Mutating an antibody Fv against the toxin RelE

The target was the addiction module toxin RelE from Alphaproteobacteria: MPEVVFGPAARVEIAEAAAWYEARRAGLGEAFVAEIDHIVGRMKSNSRQFPVLHRGIRRALLRHFPYGLFFLIHPDVIHVLACFHSSRDPRGWRERG

The starting Fv, with VH and VL each numbered sequentially, was: VH: QVQLVESGGVVVQPGGSLRLSCAASGFTDKYRPSHWVRQAPGKGLEWVSLINIAEILIHYSDSVKGRFTISRDNSKNSLYLQMNSLRTEDTALYYCAKRIGKYKDGKVGYAWGQGTLVTVSS VL: QSVLTQPPSASGTPGQRVTISCSGSSANIGDDNLNWYQHLPGTAPKLLIYSADKRPSGVPDRFSGSKSGTSASLAISGLQSEDEADYYCAAENVSFEMVFGGGTKLTVL

Predicted starting complex, target first:
Amino acid sequence: MPEVVFGPAARVEIAEAAAWYEARRAGLGEAFVAEIDHIVGRMKSNSRQFPVLHRGIRRALLRHFPYGLFFLIHPDVIHVLACFHSSRDPRGWRERG
Amino acid sequence: QVQLVESGGVVVQPGGSLRLSCAASGFTDKYRPSHWVRQAPGKGLEWVSLINIAEILIHYSDSVKGRFTISRDNSKNSLYLQMNSLRTEDTALYYCAKRIGKYKDGKVGYAWGQGTLVTVSS
Amino acid sequence: QSVLTQPPSASGTPGQRVTISCSGSSANIGDDNLNWYQHLPGTAPKLLIYSADKRPSGVPDRFSGSKSGTSASLAISGLQSEDEADYYCAAENVSFEMVFGGGTKLTVL
């Protein structure tokens, strides 16, 4: 099964979003991270279920939060580049490829 | 029924290294973060580190940052703490802890193991 | 210099009511993030109260919790000799880090 690796920018984006949600209601940030953990399991099982949006970069949408994970597939590694709010300018993740 | 079992605590010299393990079983929701917590002799509980299942969130207390590395092996349902550059103040009973219940059930609290004793002395 | 503040000790006689206080900053004590643990030496800490005032199944109703702002309290009514233990308040901050009080050693006289 391929390894999923998070880039430093993606890690910061996830941590900041999780802290923001947790400050709004206890447990909400934990729920946000749990959805990302679930998506990582789906990526390992079938990374190609997620659509390609730009230059091989695929997007996995969270179900209960307006965020997407943006990633590339390599032979033995799935590289997560970004975790963006749906309203955020897509140029920010397109340049990380 | 949930269960956590720590192991690997021994006596080591200052400057040495040691790896602790925690085996988890019985949890219905694997997506909650896992923690290491320690208690030095005569002292209170001190949080050490956390990691989530996808290894996105990894945090350390300032007292161990740069010396300890938390990791996990999800195929074995195991949590690890690699401790390097050990100091006498790292002497403690080390617990692993994991929040109980499903994430949608809110914050119910933590299940803990019995602890594994690390002694750092000359 | 624990993150949460508790008295270092408390005492009572069997049958009495004892309270243990806990205080912290608004950054650490929120609406649903405060827990109390009973810790007997040589055993795992045991959850007594979560979300400031809720008891998990199996904890006697003589244990109760309350919170007002960033001040919290654990009350033990009908004190029994087996209640002699260390008691910790604990919270989980927005970065999911656990923070603890210094602990209160309860002696049953």
């Amino acid at each position: 099964m391929p390894e999923v690796v998070f880039g430093p920018a993606a890690r910061v984006e996830i941590a900041e979003a999780a802290a923001w949600y947790e400050a709004r209601r206890a447990g909400l940030g934990e729920a946000f991270v749990a959805e990302i953990d679930h998506i990582v399991g789906r990526m390992k099982s079938n990374s190609r279920q997620f659509p390609v949006l730009h230059r091989g970069i695929r997007r996995a949408l969270l179900r209960h939060f307006p965020y997407g994970l943006f990633f590339l597939i390599h032979p033995d590694v799935i590289h997560v580049l970004a975790c963006f709010h749906s309203s955020r300018d897509p140029r920010g993740w397109r340049e990380r490829g | 029924q949930v269960q956590l079992v720590e192991s690997g605590g021994v006596v080591v010299q200052p400057g040495g290294s040691l790896r602790l393990s925690c085996a988890a079983s019985g949890f219905t929701d694997k997506y909650r973060p896992s923690h290491w917590v320690r208690q030095a002799p005569g002292k209170g509980l001190e949080w050490v580190s956390l990691i989530n299942i996808a290894e996105i969130l990894i945090h350390y207390s300032d007292s161990v940052k740069g010396r300890f590395t938390i990791s996990r092996d999800n195929s074995k349902n195991s949590l690890y703490l690699q401790m390097n550059s050990l100091r006498t103040e790292d002497t403690a009973l080390y617990y692993c802890a994991k929040r109980i219940g499903k994430y949608k059930d809110g914050k119910v609290g933590y299940a803990w193991g019995q602890g594994t004793l690390v002694t750092v002395s000359s | 210099q624990s993150v949460l503040t508790q008295p270092p000790s408390a005492s009572g006689t069997p049958g009495q009511r004892v309270t243990i206080s806990c205080s912290g900053s608004s950054a650490n004590i929120g609406d649903d993030n405060l827990n109390w643990y009973q810790h007997l030496p040589g055993t795992a800490p045991k959850l007594l109260i979560y979300s400031a005032d809720k008891r998990p199944s199996g904890v006697p109703d003589r244990f109760s919790g309350s919170k007002s702002g960033t001040s919290a309290s654990l009350a033990i009514s009908g004190l029994q000799s087996e209640d002699e233990a260390d008691y910790y308040c604990a919270a989980e901050n927005v970065s999911f880090e656990m923070v603890f009080g210094g602990g209160t050693k309860l002696t049953v006289l």

All structures and binding outcomes here were computed, and none has been measured.

Round 1 combined VH Y103D and VL D32N. VH Tyr103 had rested on target Ala31 and Ala34, while VL Asp32 had grazed target Ala26. Once both were introduced, the predicted interaction persisted about unaltered, and the running best stayed. Neither new residue held a steady contact, and VH Lys107 lost its contacts too. These losses do not explain the even result.

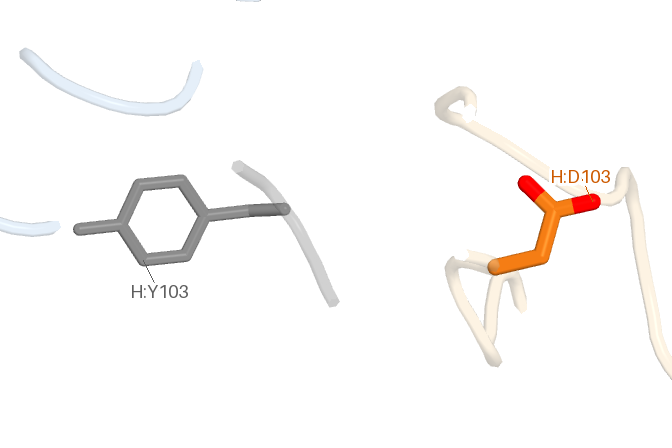
VH Y103D, with the old side chain gray and the new one orange; target residues, blue in close-ups, are too distant to appear here. The close-ups each come from a single predicted structure, whose polar contacts are dashed; the text goes by what most predictions agree on, which may be fewer bonds.

Round 2 tried VL F96I, replacing a ring that lay against target Ala18, Glu22, Gly29 and Glu30. For this binder, the predicted association was disfavored relative to the running best. Isoleucine missed Ala18, VL Val94 lost target Ala19, and VL Glu92 came near the like-charged target Glu22. The shorter, branched side chain may have fitted less well.

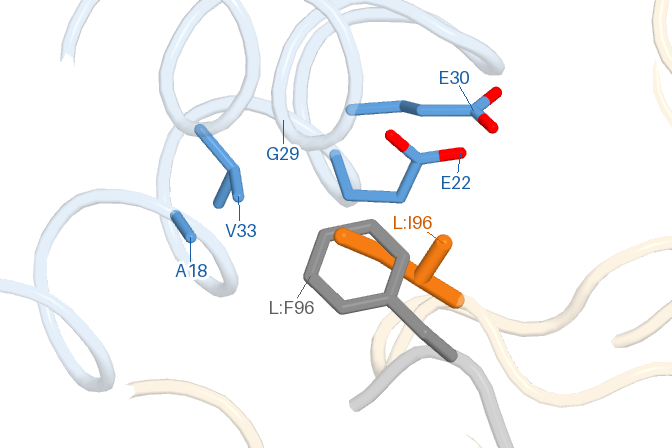
VL F96I with target Ala18, Glu22, Gly29 and Glu30.

Round 3 made VL V94N, where valine had touched target Ala19, Glu22 and Ala23. The mutation rendered the binder far less potent in the prediction and was dropped. Asparagine lost Ala19, and VH Tyr103 and Lys107 each lost a contact. A small polar amide was probably a poor cover for the alanines' methyl groups.

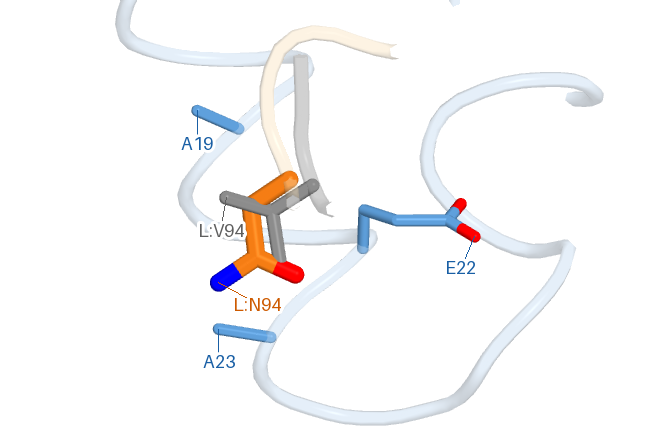
VL V94N with target Ala19, Glu22 and Ala23.

Round 4 tested VH I56L in CDR-H2. Isoleucine had nestled among target Phe6, Ile14 and Ile36, with a backbone hydrogen bond to target Arg11. The mutation was predicted to be strongly affinity-reducing and was discarded. No reliable binding arrangement emerged. Since leucine is an isomer of isoleucine, this hydrophobic patch appeared sensitive to shape.

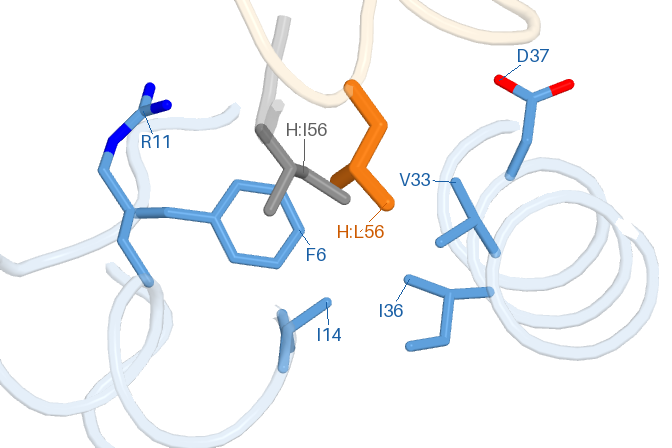
VH I56L with target Phe6, Arg11, Ile14 and Ile36.

Round 5 paired VH N52R with VL D32V. VH Asn52 had touched target Val33 and hydrogen-bonded to target Asp37; VL Asp32 had only brushed target Ala26. The computed verdict was that binding worsened greatly, so neither was kept. The complex could not be modelled with confidence. Arginine might have been too long for this spot despite the nearby acid, though its effect was not isolated.

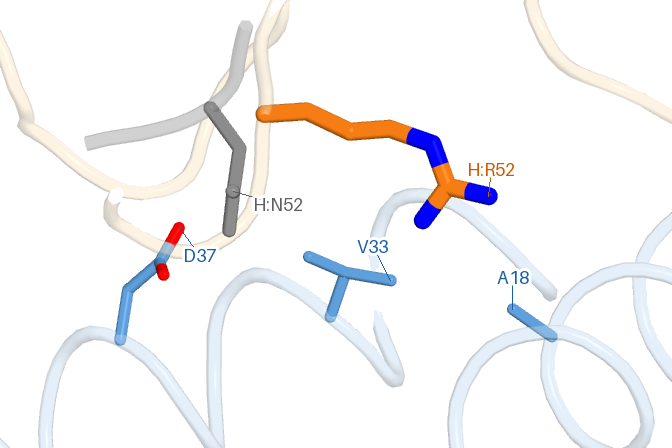
VH N52R, laid onto the earlier pose, with target Ala18, Val33 and Asp37.

Round 6 joined VH R32Y to VH I56L. Arg32 had formed a salt bridge with target Glu30, and Ile56 had occupied the hydrophobic patch. Once these were introduced, the predicted interaction weakened sharply, and both were dropped. The binder's placement was uncertain. I56L alone had done the same, so the cost of losing the salt bridge remained unknown.

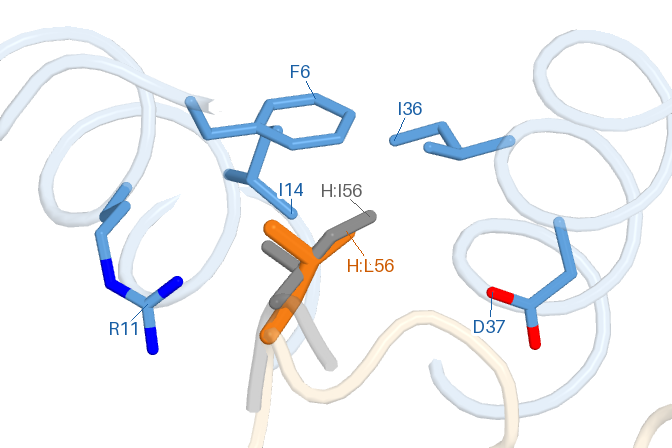
VH I56L with target Phe6, Ile14 and Ile36.

Round 7 combined VH N52R and VH K107L. Asn52 had bonded to target Asp37, while Lys107 had formed a salt bridge with target Glu22 and lain over Ala26 and Gly27. The modelled association was heavily disfavored relative to the running best. No dependable pose was found. The recurrence of N52R cast suspicion on it, but leucine also removed a complementary charge.

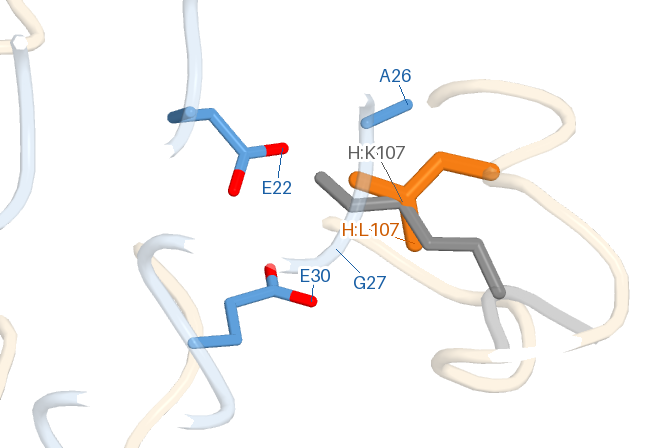
VH K107L with target Glu22, Ala26, Gly27 and Glu30.

Round 8 brought VH I56H, VH I58T and VL F96W. VH Ile56 had sat on the hydrophobic patch, VH Ile58 had no lasting contact, and VL Phe96 had spanned target Ala18, Glu22, Gly29 and Glu30. Together they rendered the binder far less potent by prediction and were rejected. The model settled on no convincing complex. Polar histidine among nonpolar residues, or tryptophan's bulk, could have been responsible.

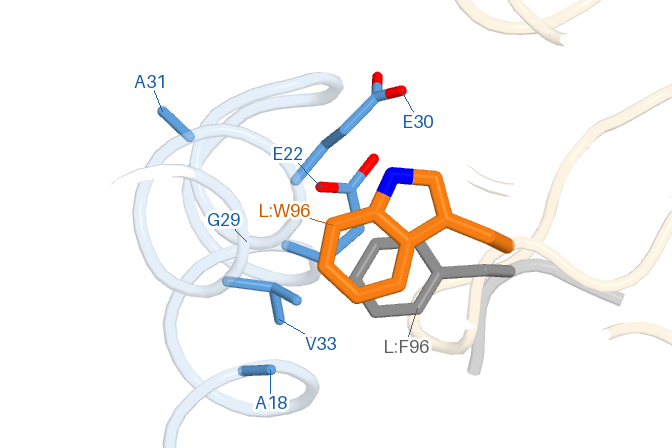
VL F96W, laid onto the earlier pose, with target Ala18, Glu22, Gly29 and Glu30.

Round 9 tried VH K107P, replacing the CDR-H3 lysine that met target Glu22, Ala26 and Gly27. It was predicted to be affinity-reducing and was not kept. Proline made no steady contact. Because round 1 had shed the same contacts without evident cost, proline's constraint on the loop may also have mattered.

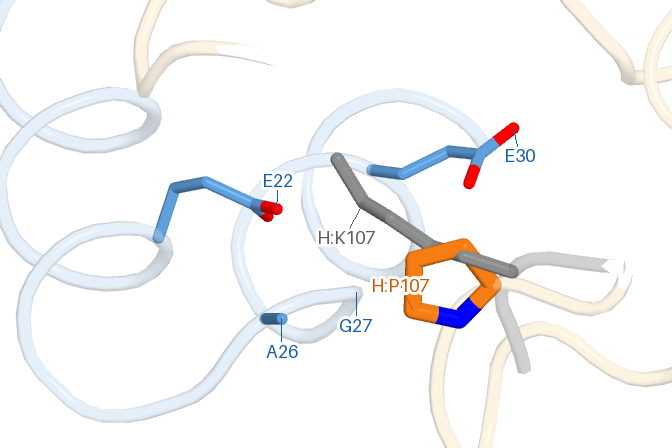
VH K107P with target Glu22, Ala26 and Gly27.

Round 10 paired VH I56F with VL F96L. VH Ile56 had contacted target Phe6, Arg11, Ile14 and Ile36, and VL Phe96 had covered target Ala18, Glu22, Gly29 and Glu30. The computed verdict was greatly improved binding, and this became the running best. VH Phe56 gave up the Arg11 backbone bond but kept the hydrophobic contacts and added target Val33 and Asp37. VL Leu96 lost Ala18, and VL Glu92 approached target Glu22, much as in round 2. The broad ring plausibly filled the patch better, although neither mutation was tested alone.

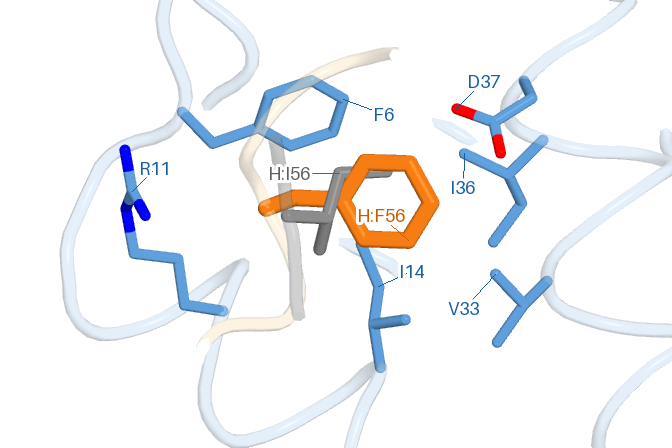
VH I56F with target Phe6, Ile14, Val33, Ile36 and Asp37.

Round 11 made VH F56D, replacing the ring that lay on target Phe6, Ile14, Val33, Ile36 and Asp37. Once it was introduced, the predicted interaction weakened drastically, and phenylalanine stayed. No trustworthy pose resulted. Burying a carboxylate among hydrocarbons, beside another acid, would likely be costly.

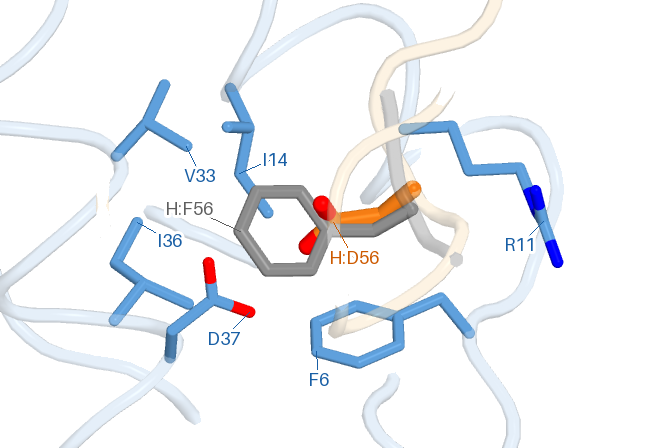
VH F56D, laid onto the earlier pose, with target Phe6, Ile14, Ile36 and Asp37.

Round 12 combined VH R99H and VL V94K. VH Arg99 had formed a salt bridge with target Glu30, and VL Val94 had touched target Ala19, Glu22 and Ala23. The predicted association was disfavored relative to the running best. Histidine held no steady contact, the new lysine touched only Ala19, and VH Lys107 lost its bridge to Glu22. Lost charge pairing and thinner packing could both have contributed.

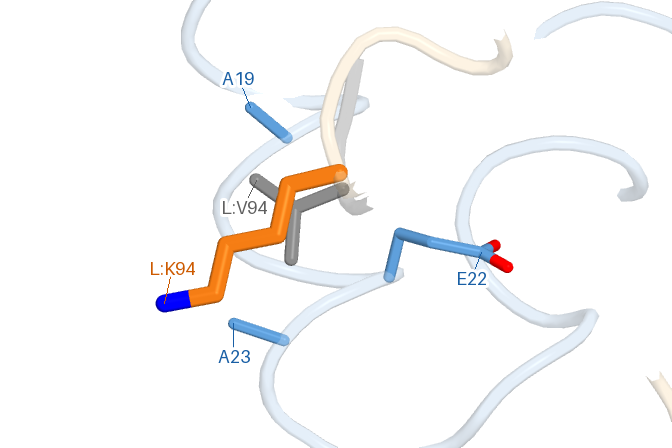
VL V94K with target Ala19, Glu22 and Ala23.

Round 13 tested VL V94Y at that same valine, over target Ala19, Glu22 and Ala23. It rendered the binder more potent in the prediction and was carried forward. Tyrosine touched the same residues, so the contacts alone did not explain the gain. Its flat ring may have covered the alanine-rich helix more fully.

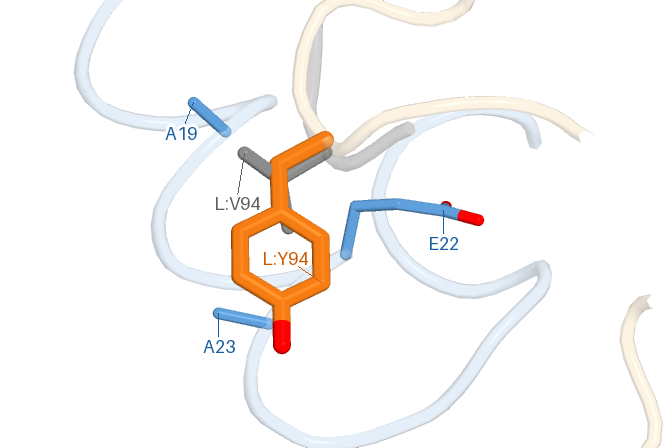
VL V94Y with target Ala19, Glu22 and Ala23.

Round 14 brought VH Y31Q, VH I53H and VL D31S. VH Tyr31 had leaned on target Ala34, Asp37 and His38, VH Ile53 on Asp37, and VL Asp31 had skimmed target Ala26. The set was predicted to be affinity-reducing and was discarded. Glutamine and histidine only grazed Asp37, and serine had no steady partner. The polar replacements probably sacrificed useful packing.

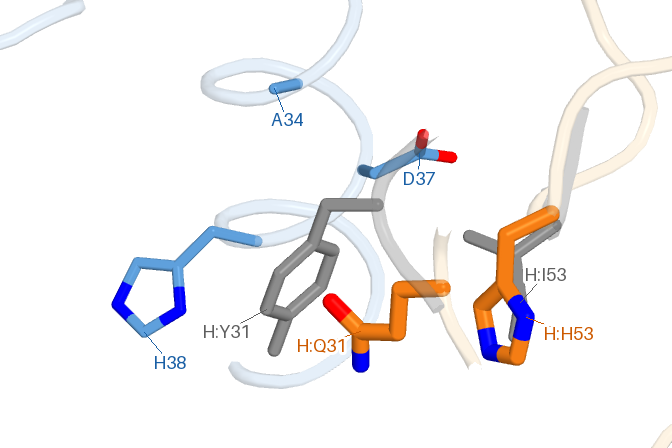
VH Y31Q and I53H with target Ala34, Asp37 and His38.

Round 15 tried VH A54N. Alanine had sat against target Asp37 and Val40, its backbone hydrogen-bonded to Asp37. The computed verdict was much worsened binding, and the running best stood. The pose shifted, leaving asparagine in only glancing contact with target Val33 and Asp37. The larger side chain apparently did not fit the loop as it then was.

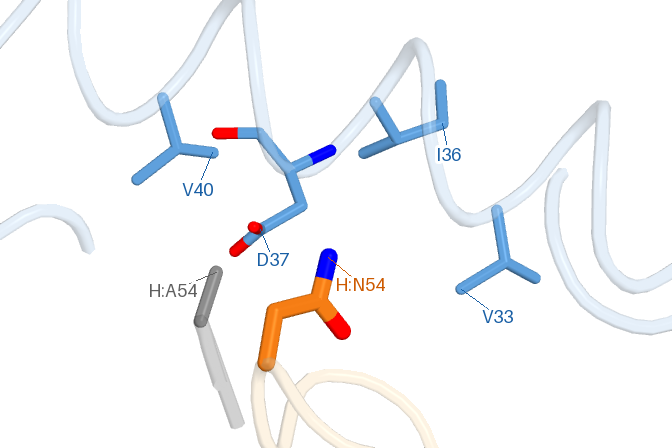
VH A54N with target Val33, Asp37 and Val40.

Round 16 combined VH N52S with two reversions, VH F56I and VL Y94V. VH Asn52 had bonded to target Asp37, VH Phe56 had filled the hydrophobic patch, and VL Tyr94 had covered target Ala19, Glu22 and Ala23. Once these were introduced, the predicted interaction weakened severely, and all were dropped. No pose was well supported. Both rings were gone, and serine may have been too short to reach Asp37.

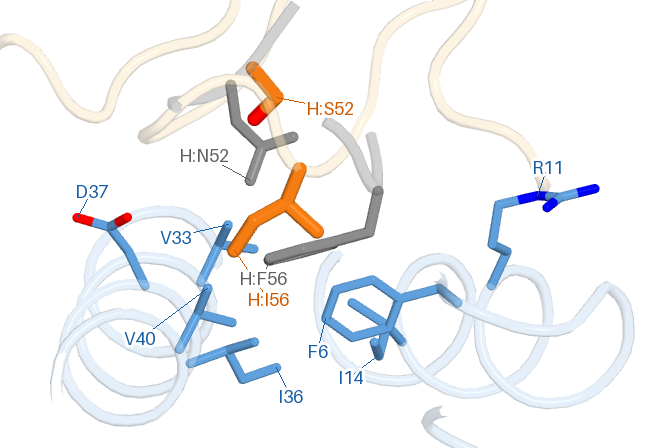
VH F56I and N52S with target Phe6, Ile14, Val33, Ile36 and Asp37.

Round 17 made VH P33L, I53L and A54N. Pro33 had touched target Glu30, Ile53 target Asp37, and Ala54 both Asp37 and Val40. For this binder, the predicted association was favored over the running best, which it replaced. Leu33 added a backbone hydrogen bond to Glu30, which proline, lacking an amide hydrogen, cannot donate. Leu53 still touched Asp37, and Asn54 bonded to it through both backbone and side chain while contacting Val40. Given round 15, one or both leucines presumably allowed asparagine to settle.

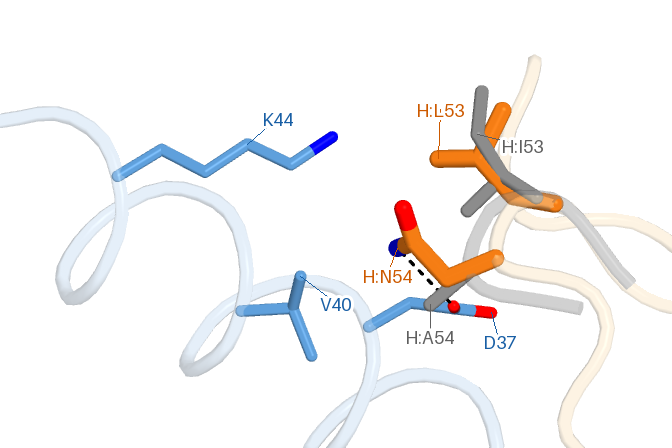
VH A54N and I53L with target Asp37, Val40 and Lys44.

Round 18 tested VH Y31L, L53R and N54V. Tyr31 had contacted target Ala34, Asp37 and His38, Leu53 had touched Asp37, and Asn54 had hydrogen-bonded to it. The mutations rendered the binder far less potent by prediction and were rejected. Leu31 made no steady contact, Arg53 met Asp37 without a salt bridge, and Val54 kept packing but no hydrogen bonds. VH Arg32 and Leu33 also lost their bonds to target Glu30, suggesting that the two polar anchors had loosened together.

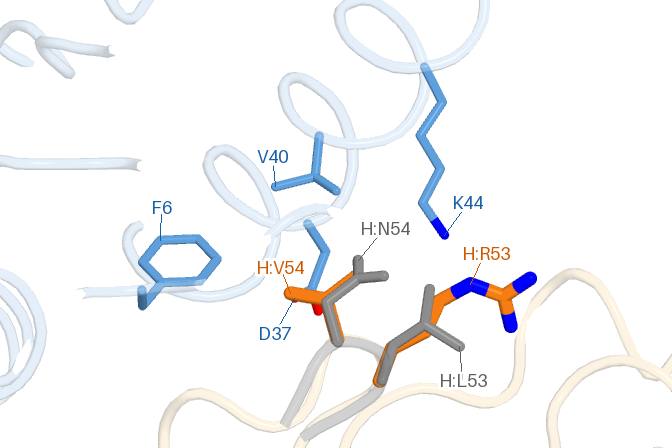
VH N54V and L53R with target Asp37, Val40 and Lys44.

The best design came from round 17 and carried VH P33L, I53L, A54N and I56F with VL V94Y and F96L. It had a confidently modelled interface and was predicted to bind far better than the start.

Its sequence was: VH: QVQLVESGGVVVQPGGSLRLSCAASGFTDKYRLSHWVRQAPGKGLEWVSLINLNEFLIHYSDSVKGRFTISRDNSKNSLYLQMNSLRTEDTALYYCAKRIGKYKDGKVGYAWGQGTLVTVSS VL: QSVLTQPPSASGTPGQRVTISCSGSSANIGDDNLNWYQHLPGTAPKLLIYSADKRPSGVPDRFSGSKSGTSASLAISGLQSEDEADYYCAAENYSLEMVFGGGTKLTVL

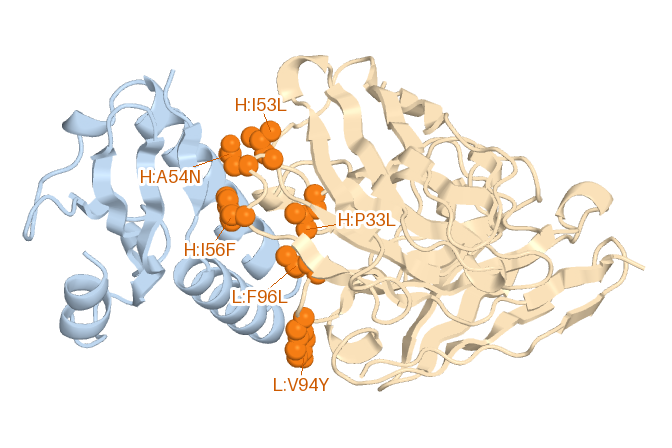
The final complex, with the target pale blue, the binder pale orange and the side chains that differ from the start as orange spheres.

Against this target, the predictions favored phenylalanine at VH 56 for the patch around target Phe6, Ile14 and Ile36, and tyrosine at VL 94 for target Ala19 and Ala23. The best design met target Asp37 with hydrogen bonds from VH Asn52 and Asn54, the latter favored only in the company of VH Leu33 and Leu53. It met target Glu30 with VH Arg32, Arg99 and the Leu33 backbone, and kept VH Tyr31 against target Ala34 and His38, and VH Lys107 paired with target Glu22.

The predictions disfavored leucine or aspartate at VH 56, asparagine at VL 94, isoleucine at VL 96 and proline at VH 107. Replacing VH Tyr31, Asn52 or either arginine also fared poorly, though only in combinations. Overall, they favored well-fitted rings on the target's nonpolar surfaces, with hydrogen-bond donors and positive charges placed to reach its acids.